# Mutations in a nanobody designed against a Vibrionaceae DUF6916 protein

The target was a DUF6916 domain-containing protein from Vibrionaceae.

Target sequence: MNVLSWENISKLAGQTVQLIDGAENEYDVLVESVIEGEGNGTTKNDCLVEHYTIVLVGPEEMEFPQGNYLISHHSMGQQILYVMQAGDNRYTITINTEA

Starting nanobody, numbered sequentially along the chain: EVQLVESGGGVVQPGGSLRLSCAASGFTSSTGVMYWYRQAAGIERELIASILRSGIANYVDSVKGRFTISRDNSENTMYLQMNSLRAEDTGLYYCARFNPAALEGAGTITDKYLYWGQGTLVTVSS

This is the structural model for those sequences.
Amino acid sequence: MNVLSWENISKLAGQTVQLIDGAENEYDVLVESVIEGEGNGTTKNDCLVEHYTIVLVGPEEMEFPQGNYLISHHSMGQQILYVMQAGDNRYTITINTEA
Amino acid sequence: EVQLVESGGGVVQPGGSLRLSCAASGFTSSTGVMYWYRQAAGIERELIASILRSGIANYVDSVKGRFTISRDNSENTMYLQMNSLRAEDTGLYYCARFNPAALEGAGTITDKYLYWGQGTLVTVSS
Repeated sequence: MNVLSWENISKLAGQTVQLIDGAENEYDVLVESVIEGEGNGTTKNDCLVEHYTIVLVGPEEMEFPQGNYLISHHSMGQQILYVMQAGDNRYTITINTEA
Repeated sequence: EVQLVESGGGVVQPGGSLRLSCAASGFTSSTGVMYWYRQAAGIERELIASILRSGIANYVDSVKGRFTISRDNSENTMYLQMNSLRAEDTGLYYCARFNPAALEGAGTITDKYLYWGQGTLVTVSS
């Protein structure tokens, strides 16, 4: 099973993940929602298309710079994912196997 | 110079227990993410457990309830308590540590993005 599948990751909504930065600081970050993207769940070249966005809520007293982070949760192990700033203490991670 | 040194491997009968240790040295921080991998003959290394600085641990299903990962950050040491050992647990057990240079690219952590120990052999003989 692909740990970054929509089926697996959509269950993270409402749960906490750990985010580790380049200085190896560890932060608890809430998964506020996981939003399905266009084409998600269709098949292309015998591969299931995964297209979704994870919305995270960061700690109130700091900002995470845009960039790669180690994201950890027991259901997906540890993955290096690109985190974009979305304003209002929110951050997004987009998975798109077509891009 | 960074180094990871495993110890505690040996021969044990099925149902027995072993405790592995991994001593880390030369790292600028004692707080990195650490891992246990194992490799049976003819099979690729598999991740079996991980532990964050905070002590949050994750396990693969095949070892849940039997193995416990722990760490002592003040001694820069990680442990694996292995209970209820089975013949299929036989293999070479490696300590590994996350290399933050991996954050230069996205993706699943691969061998080149980890620091590795030399391994300690565990044999479960029936």

All structures and mutational effects described here were predicted by computer, not measured.

## E104->Q

The first design, E104->Q in the nanobody's CDR3, left computed binding essentially unchanged. Glutamate only grazed target N68, and glutamine did the same. The two side chains are similar in size and shape, so the negative charge appeared to matter little at this peripheral position. The starting sequence remained the baseline.

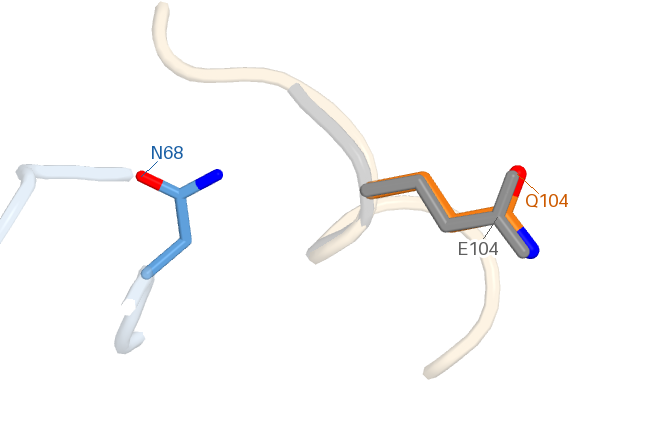
E104->Q beside target N68, with the old side chain in gray, the new one in orange and the target in blue. The close-ups each come from a single predicted structure, whose polar contacts are dashed; the text goes by what most predictions agree on, which may be fewer bonds.

## L52->H

Computed binding went down sharply with L52->H in CDR2. The leucine had rested against target Q18, E26 and S72, whereas the histidine design could not be placed reliably on the target. Even polar residues offer carbon surfaces for packing, and leucine may have fitted these better than a flat, more polar ring could.

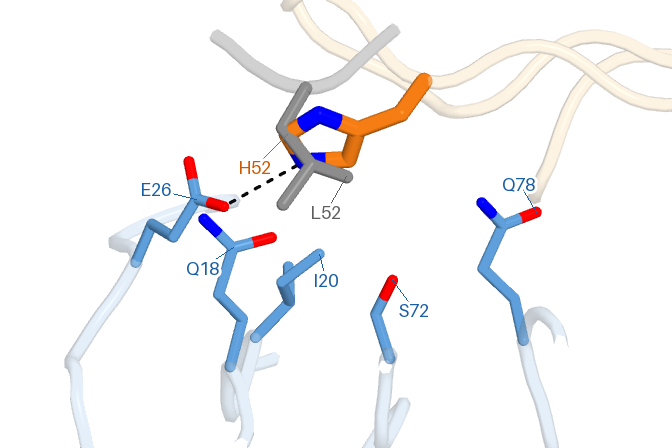
L52->H among target Q18, I20, E26, S72 and Q78.

## N58->V

The design carrying N58->V, also in CDR2, underperformed the baseline by a wide margin in silico. Asparagine had lain against target H74 and formed a hydrogen bond to its backbone. With valine, no dependable complex emerged. Its branched hydrocarbon side chain cannot make that bond, so either the lost polarity or the altered shape could have been responsible.

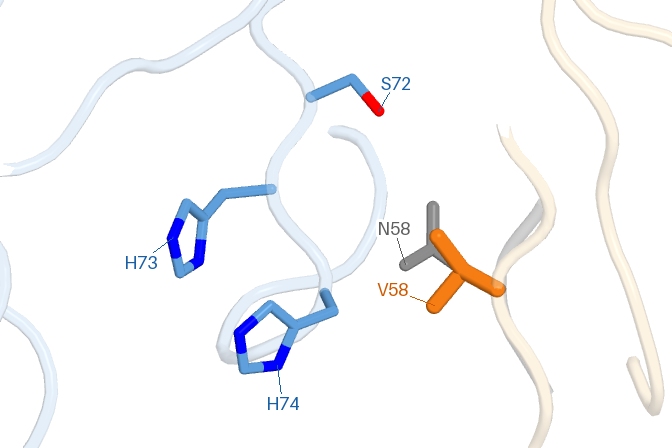
N58->V, superimposed on the baseline pose, near target S72, H73 and H74.

## P100->L

In CDR3, P100->L sent computed binding steeply down. The proline ring had sat against target G22 and E24, and the leucine design had no well-defined position on the target. Proline is compact and restricts its own backbone, so leucine may have both crowded the contact and loosened the loop.

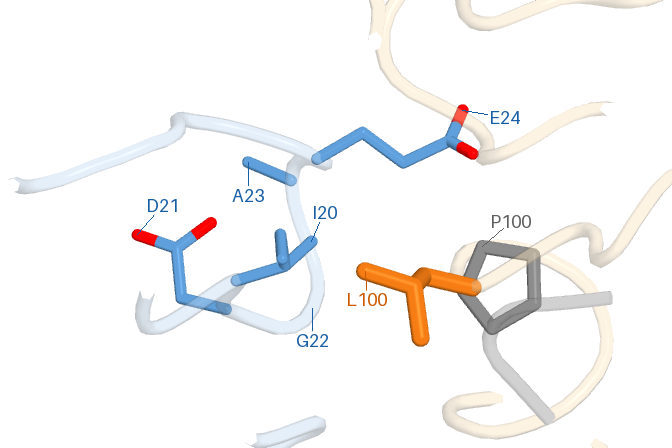
P100->L, overlaid on the baseline pose, alongside target residues I20 to E24.

## I56->Y

With I56->Y in CDR2, the design underperformed in silico and was set aside. Isoleucine had leaned on target Q18, and tyrosine kept that partner. The larger ring and its hydroxyl gained no new interaction, but the contacts did not explain the decline.

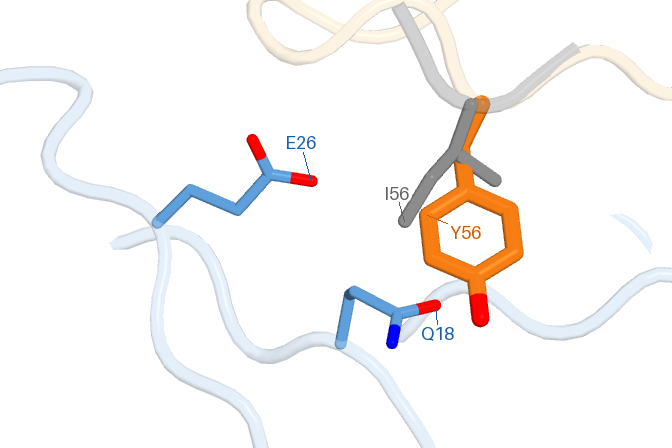
I56->Y with target Q18 and E26.

## L103->Y

A large drop in computed binding followed L103->Y in CDR3. Leucine had nestled among target D21, N68, Y69, L70 and I80, while its backbone formed a hydrogen bond to N68. The tyrosine design yielded no trustworthy arrangement of the two proteins. This partly hydrophobic niche probably suited leucine's dimensions and could not accept a longer, rigid side chain with a polar tip.

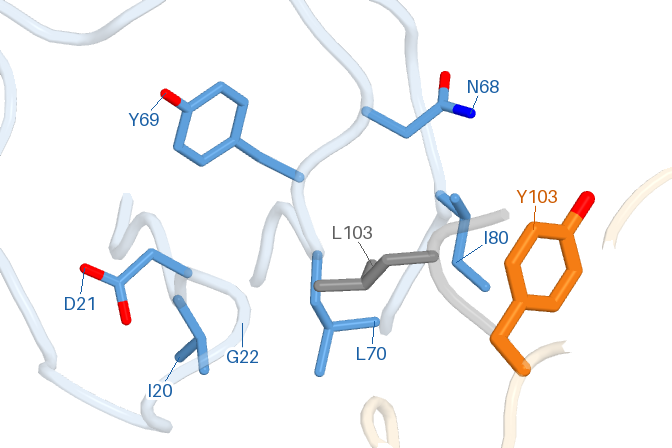
L103->Y, placed in the baseline pose, amid target residues including D21, N68, Y69, L70 and I80.

## G107->S

The CDR3 mutation G107->S heavily underperformed the baseline in silico. Glycine had formed a backbone-to-backbone hydrogen bond with I80, in a strand of the target, and with serine the docking became uncertain. Glycine permits close approaches and backbone angles that are difficult for other residues, and this pairing may have depended on either property.

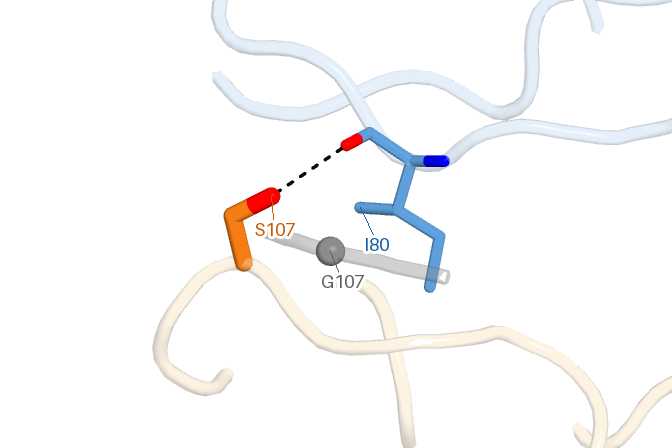
G107->S next to target I80.

## S50->H

Computed binding went down when S50->H was introduced into CDR2. Serine had made only glancing contact with target Q78, whereas histidine pressed against Q78 and formed a hydrogen bond to target S72. These added contacts did not account for the result. Crowding, or the cost of stripping water from the ring, may have outweighed them, and serine was retained.

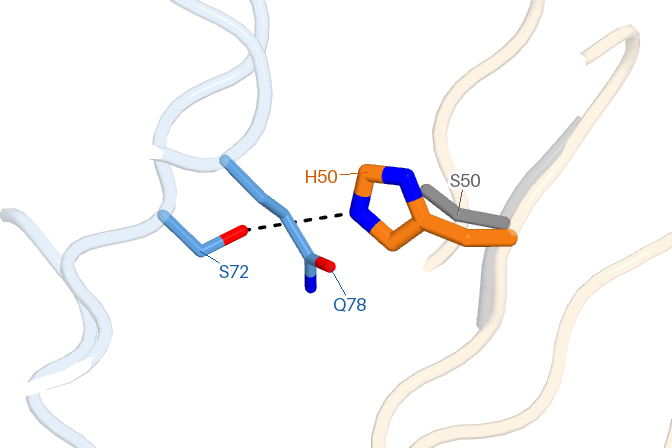
S50->H with target S72 and Q78.

## G107->E

The design with G107->E in CDR3 showed a steep fall in computed binding. Where glycine had paired with the backbone of target I80, glutamate gave no credible bound structure. Since small, neutral serine had also been very costly, the likelier problem was the presence of a side chain at all, rather than its charge.

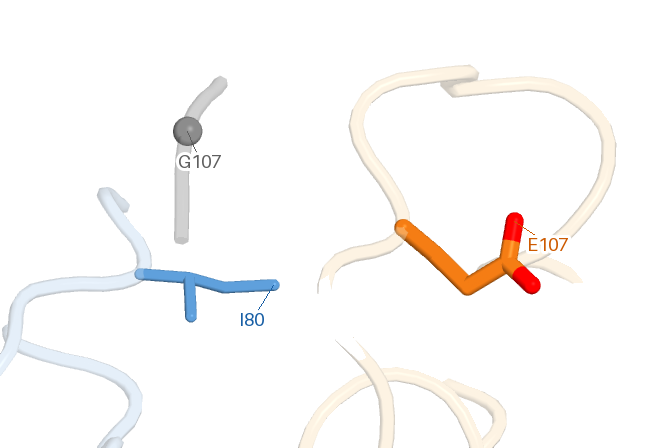
G107->E, superimposed on the baseline pose, beside target I80.

## A106->I

The A106->I design, altered in CDR3, outperformed the baseline in silico. Alanine had brushed target N68 and I80. Isoleucine kept those light contacts and reached, also lightly, to target L81 and Y82. The larger aliphatic side chain probably covered more of this hydrophobic stretch of strand, and its branching may also have favored an extended backbone. This design became the new baseline.

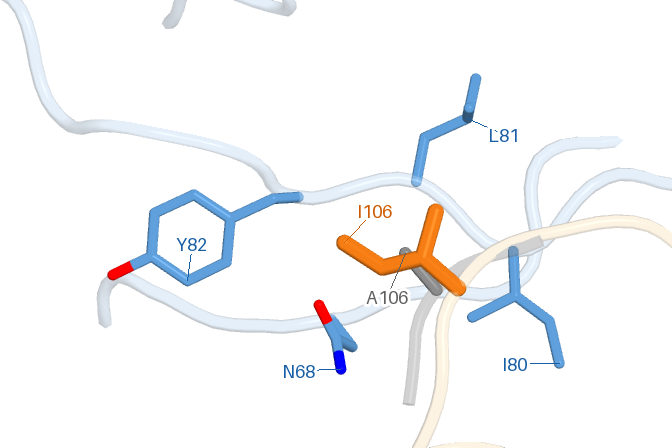
A106->I with target N68, I80, L81 and Y82.

## T108->P

Adding T108->P in CDR3 to the baseline containing I106 made computed binding go up. Threonine had formed a hydrogen bond to target Q79, while proline merely skimmed Q78 and Q79, so the contacts alone did not explain the gain. Proline may have steadied the loop beside the backbone bond made by nanobody G107, and a surface hydrogen bond can be worth little when water competes for it. Both I106 and P108 were carried forward.

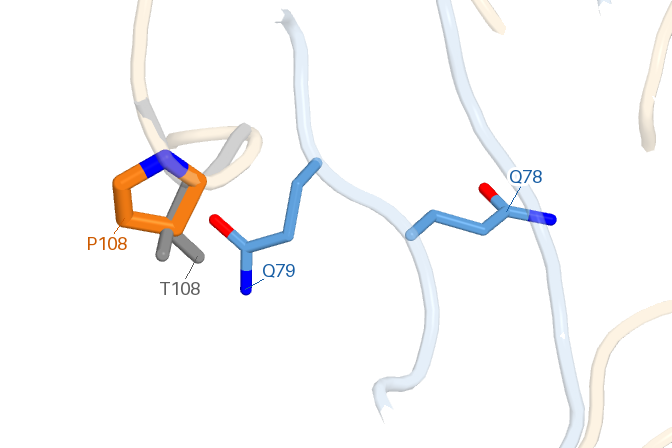
T108->P beside target Q78 and Q79.

## G105->Y

Against the updated baseline, G105->Y in CDR3 underperformed severely in silico. Glycine had been in marginal contact with target N68 and I80, and the tyrosine design lacked a reliable binding mode. So faint a contact was unlikely to be valuable in itself. More plausibly, the loop needed glycine's conformational freedom or had no room for an aromatic ring.

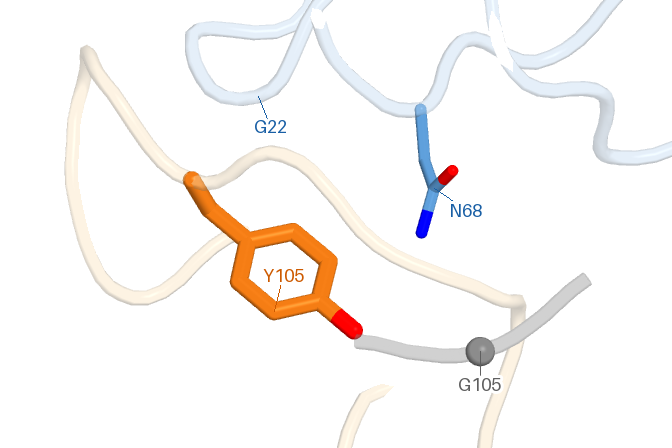
G105->Y, overlaid on the baseline pose, near target G22 and N68.

## Y113->Q

Computed binding dropped a long way with Y113->Q in CDR3. Tyrosine had made no persistent contact with the target. Glutamine came just within reach of target I80, but nanobody I106 lost its packing against that same residue. This suggested an indirect role for the aromatic ring, perhaps in supporting the loop shape that presented I106 to the target.

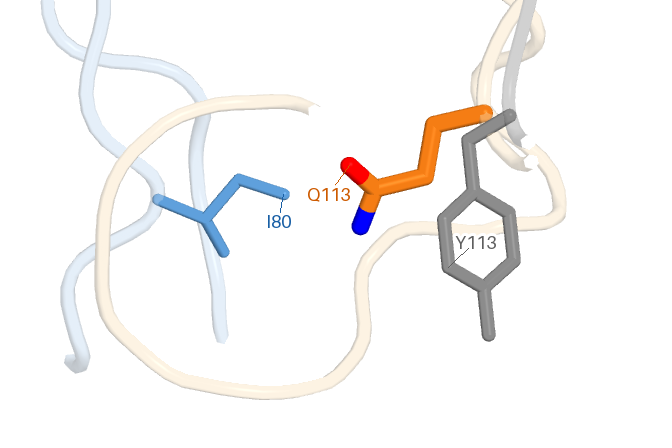
Y113->Q with target I80.

## P100->K

The design bearing P100->K in CDR3 greatly underperformed in silico. Proline's fit against target G22 and E24 gave way to an unresolved orientation of the nanobody. Although lysine could in principle pair with the acidic E24, it fared poorly, as leucine had. Both results pointed to a need for proline's compact ring or its constrained backbone.

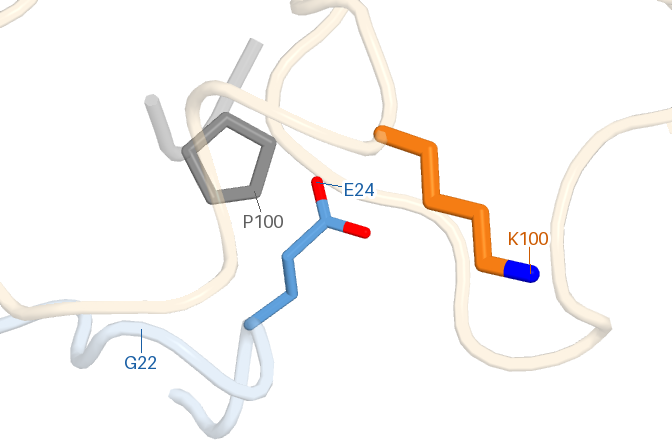
P100->K, placed in the baseline pose, by target G22 and E24.

## S50->V

With S50->V in CDR2, computed binding went far down. Serine had scarcely met target Q78, yet the valine design could not be docked with any certainty, a loss that this slight contact did not explain. Together with the histidine result, it suggested that the position preferred a small polar side chain to either a ring or a branched hydrocarbon.

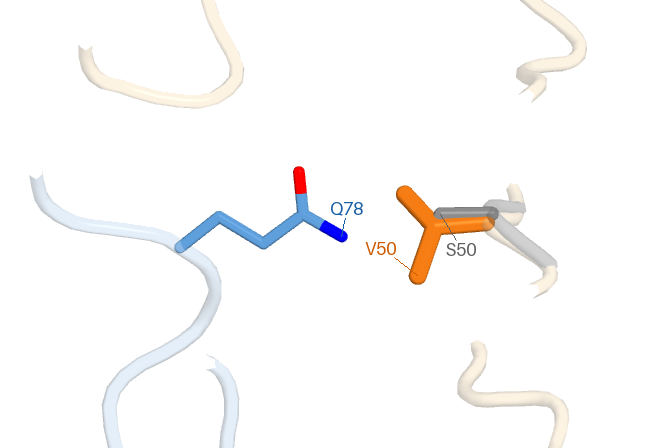
S50->V, superimposed on the baseline pose, near target Q78.

## S54->I

The CDR2 mutation S54->I brought computed binding down substantially. Serine had formed hydrogen bonds to target E26 through both its backbone and its side chain. Isoleucine preserved only the backbone bond, and nanobody L52 also lost its packing against E26. The hydroxyl probably helped to hold the acidic side chain in place, which a bulky hydrocarbon could not do.

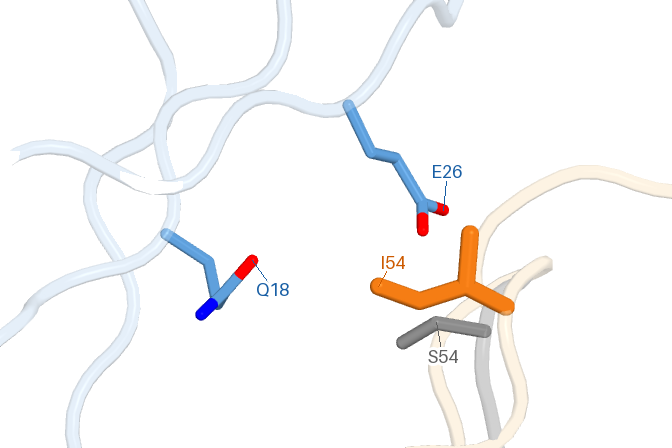
S54->I with target Q18 and E26.

## The design with A106->I and T108->P

The best design overall combined A106->I and T108->P, and it far outperformed the starting nanobody in silico.

Final sequence: EVQLVESGGGVVQPGGSLRLSCAASGFTSSTGVMYWYRQAAGIERELIASILRSGIANYVDSVKGRFTISRDNSENTMYLQMNSLRAEDTGLYYCARFNPAALEGIGPITDKYLYWGQGTLVTVSS

Its complex was predicted with confidence. In this model, nanobody I106 was packed against target I80 and L81, next to the preserved backbone bond between nanobody G107 and target I80.

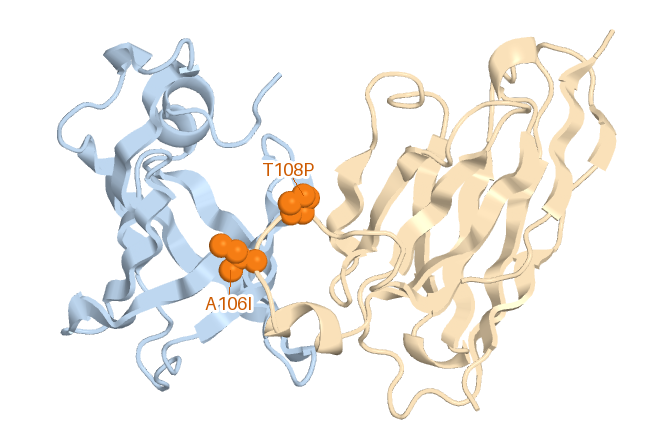
The whole final complex, with the target in pale blue, the nanobody in pale orange and the side chains from A106->I and T108->P as orange spheres.

## What the predictions favored against this target

The predictions favored a binder that covered the hydrophobic strand residues around target L70, I80 and L81 with a closely fitted CDR3. On the nanobody, this meant leucine at 103, isoleucine in preference to alanine at 106, glycine at 107 for backbone pairing, and proline at 108. Proline was also preferred at 100, against target G22 and E24.

The more polar part of the site was best served by nanobody L52 and I56 against target Q18, the hydroxyl of nanobody S54 at target E26, and nanobody N58 beside target H74. Other contacts were present in both the starting and final models but were never tested by mutation: nanobody F98 and I109 lay against target L70, nanobody Y35 formed a hydrogen bond to target Q78, and nanobody R97 made a salt bridge with target E24.

In the binder, the predictions disfavored tyrosine at 56, 103 or 105, histidine at 52, a side chain at 107, and hydrocarbons in place of the hydrogen-bonding groups at 54 and 58. They also argued against enlarging S50 or removing the ring of Y113, even though neither made much contact with the target. Among the mutations tried, added bulk raised computed binding only at 106, where an aliphatic side chain could reach a hydrophobic surface.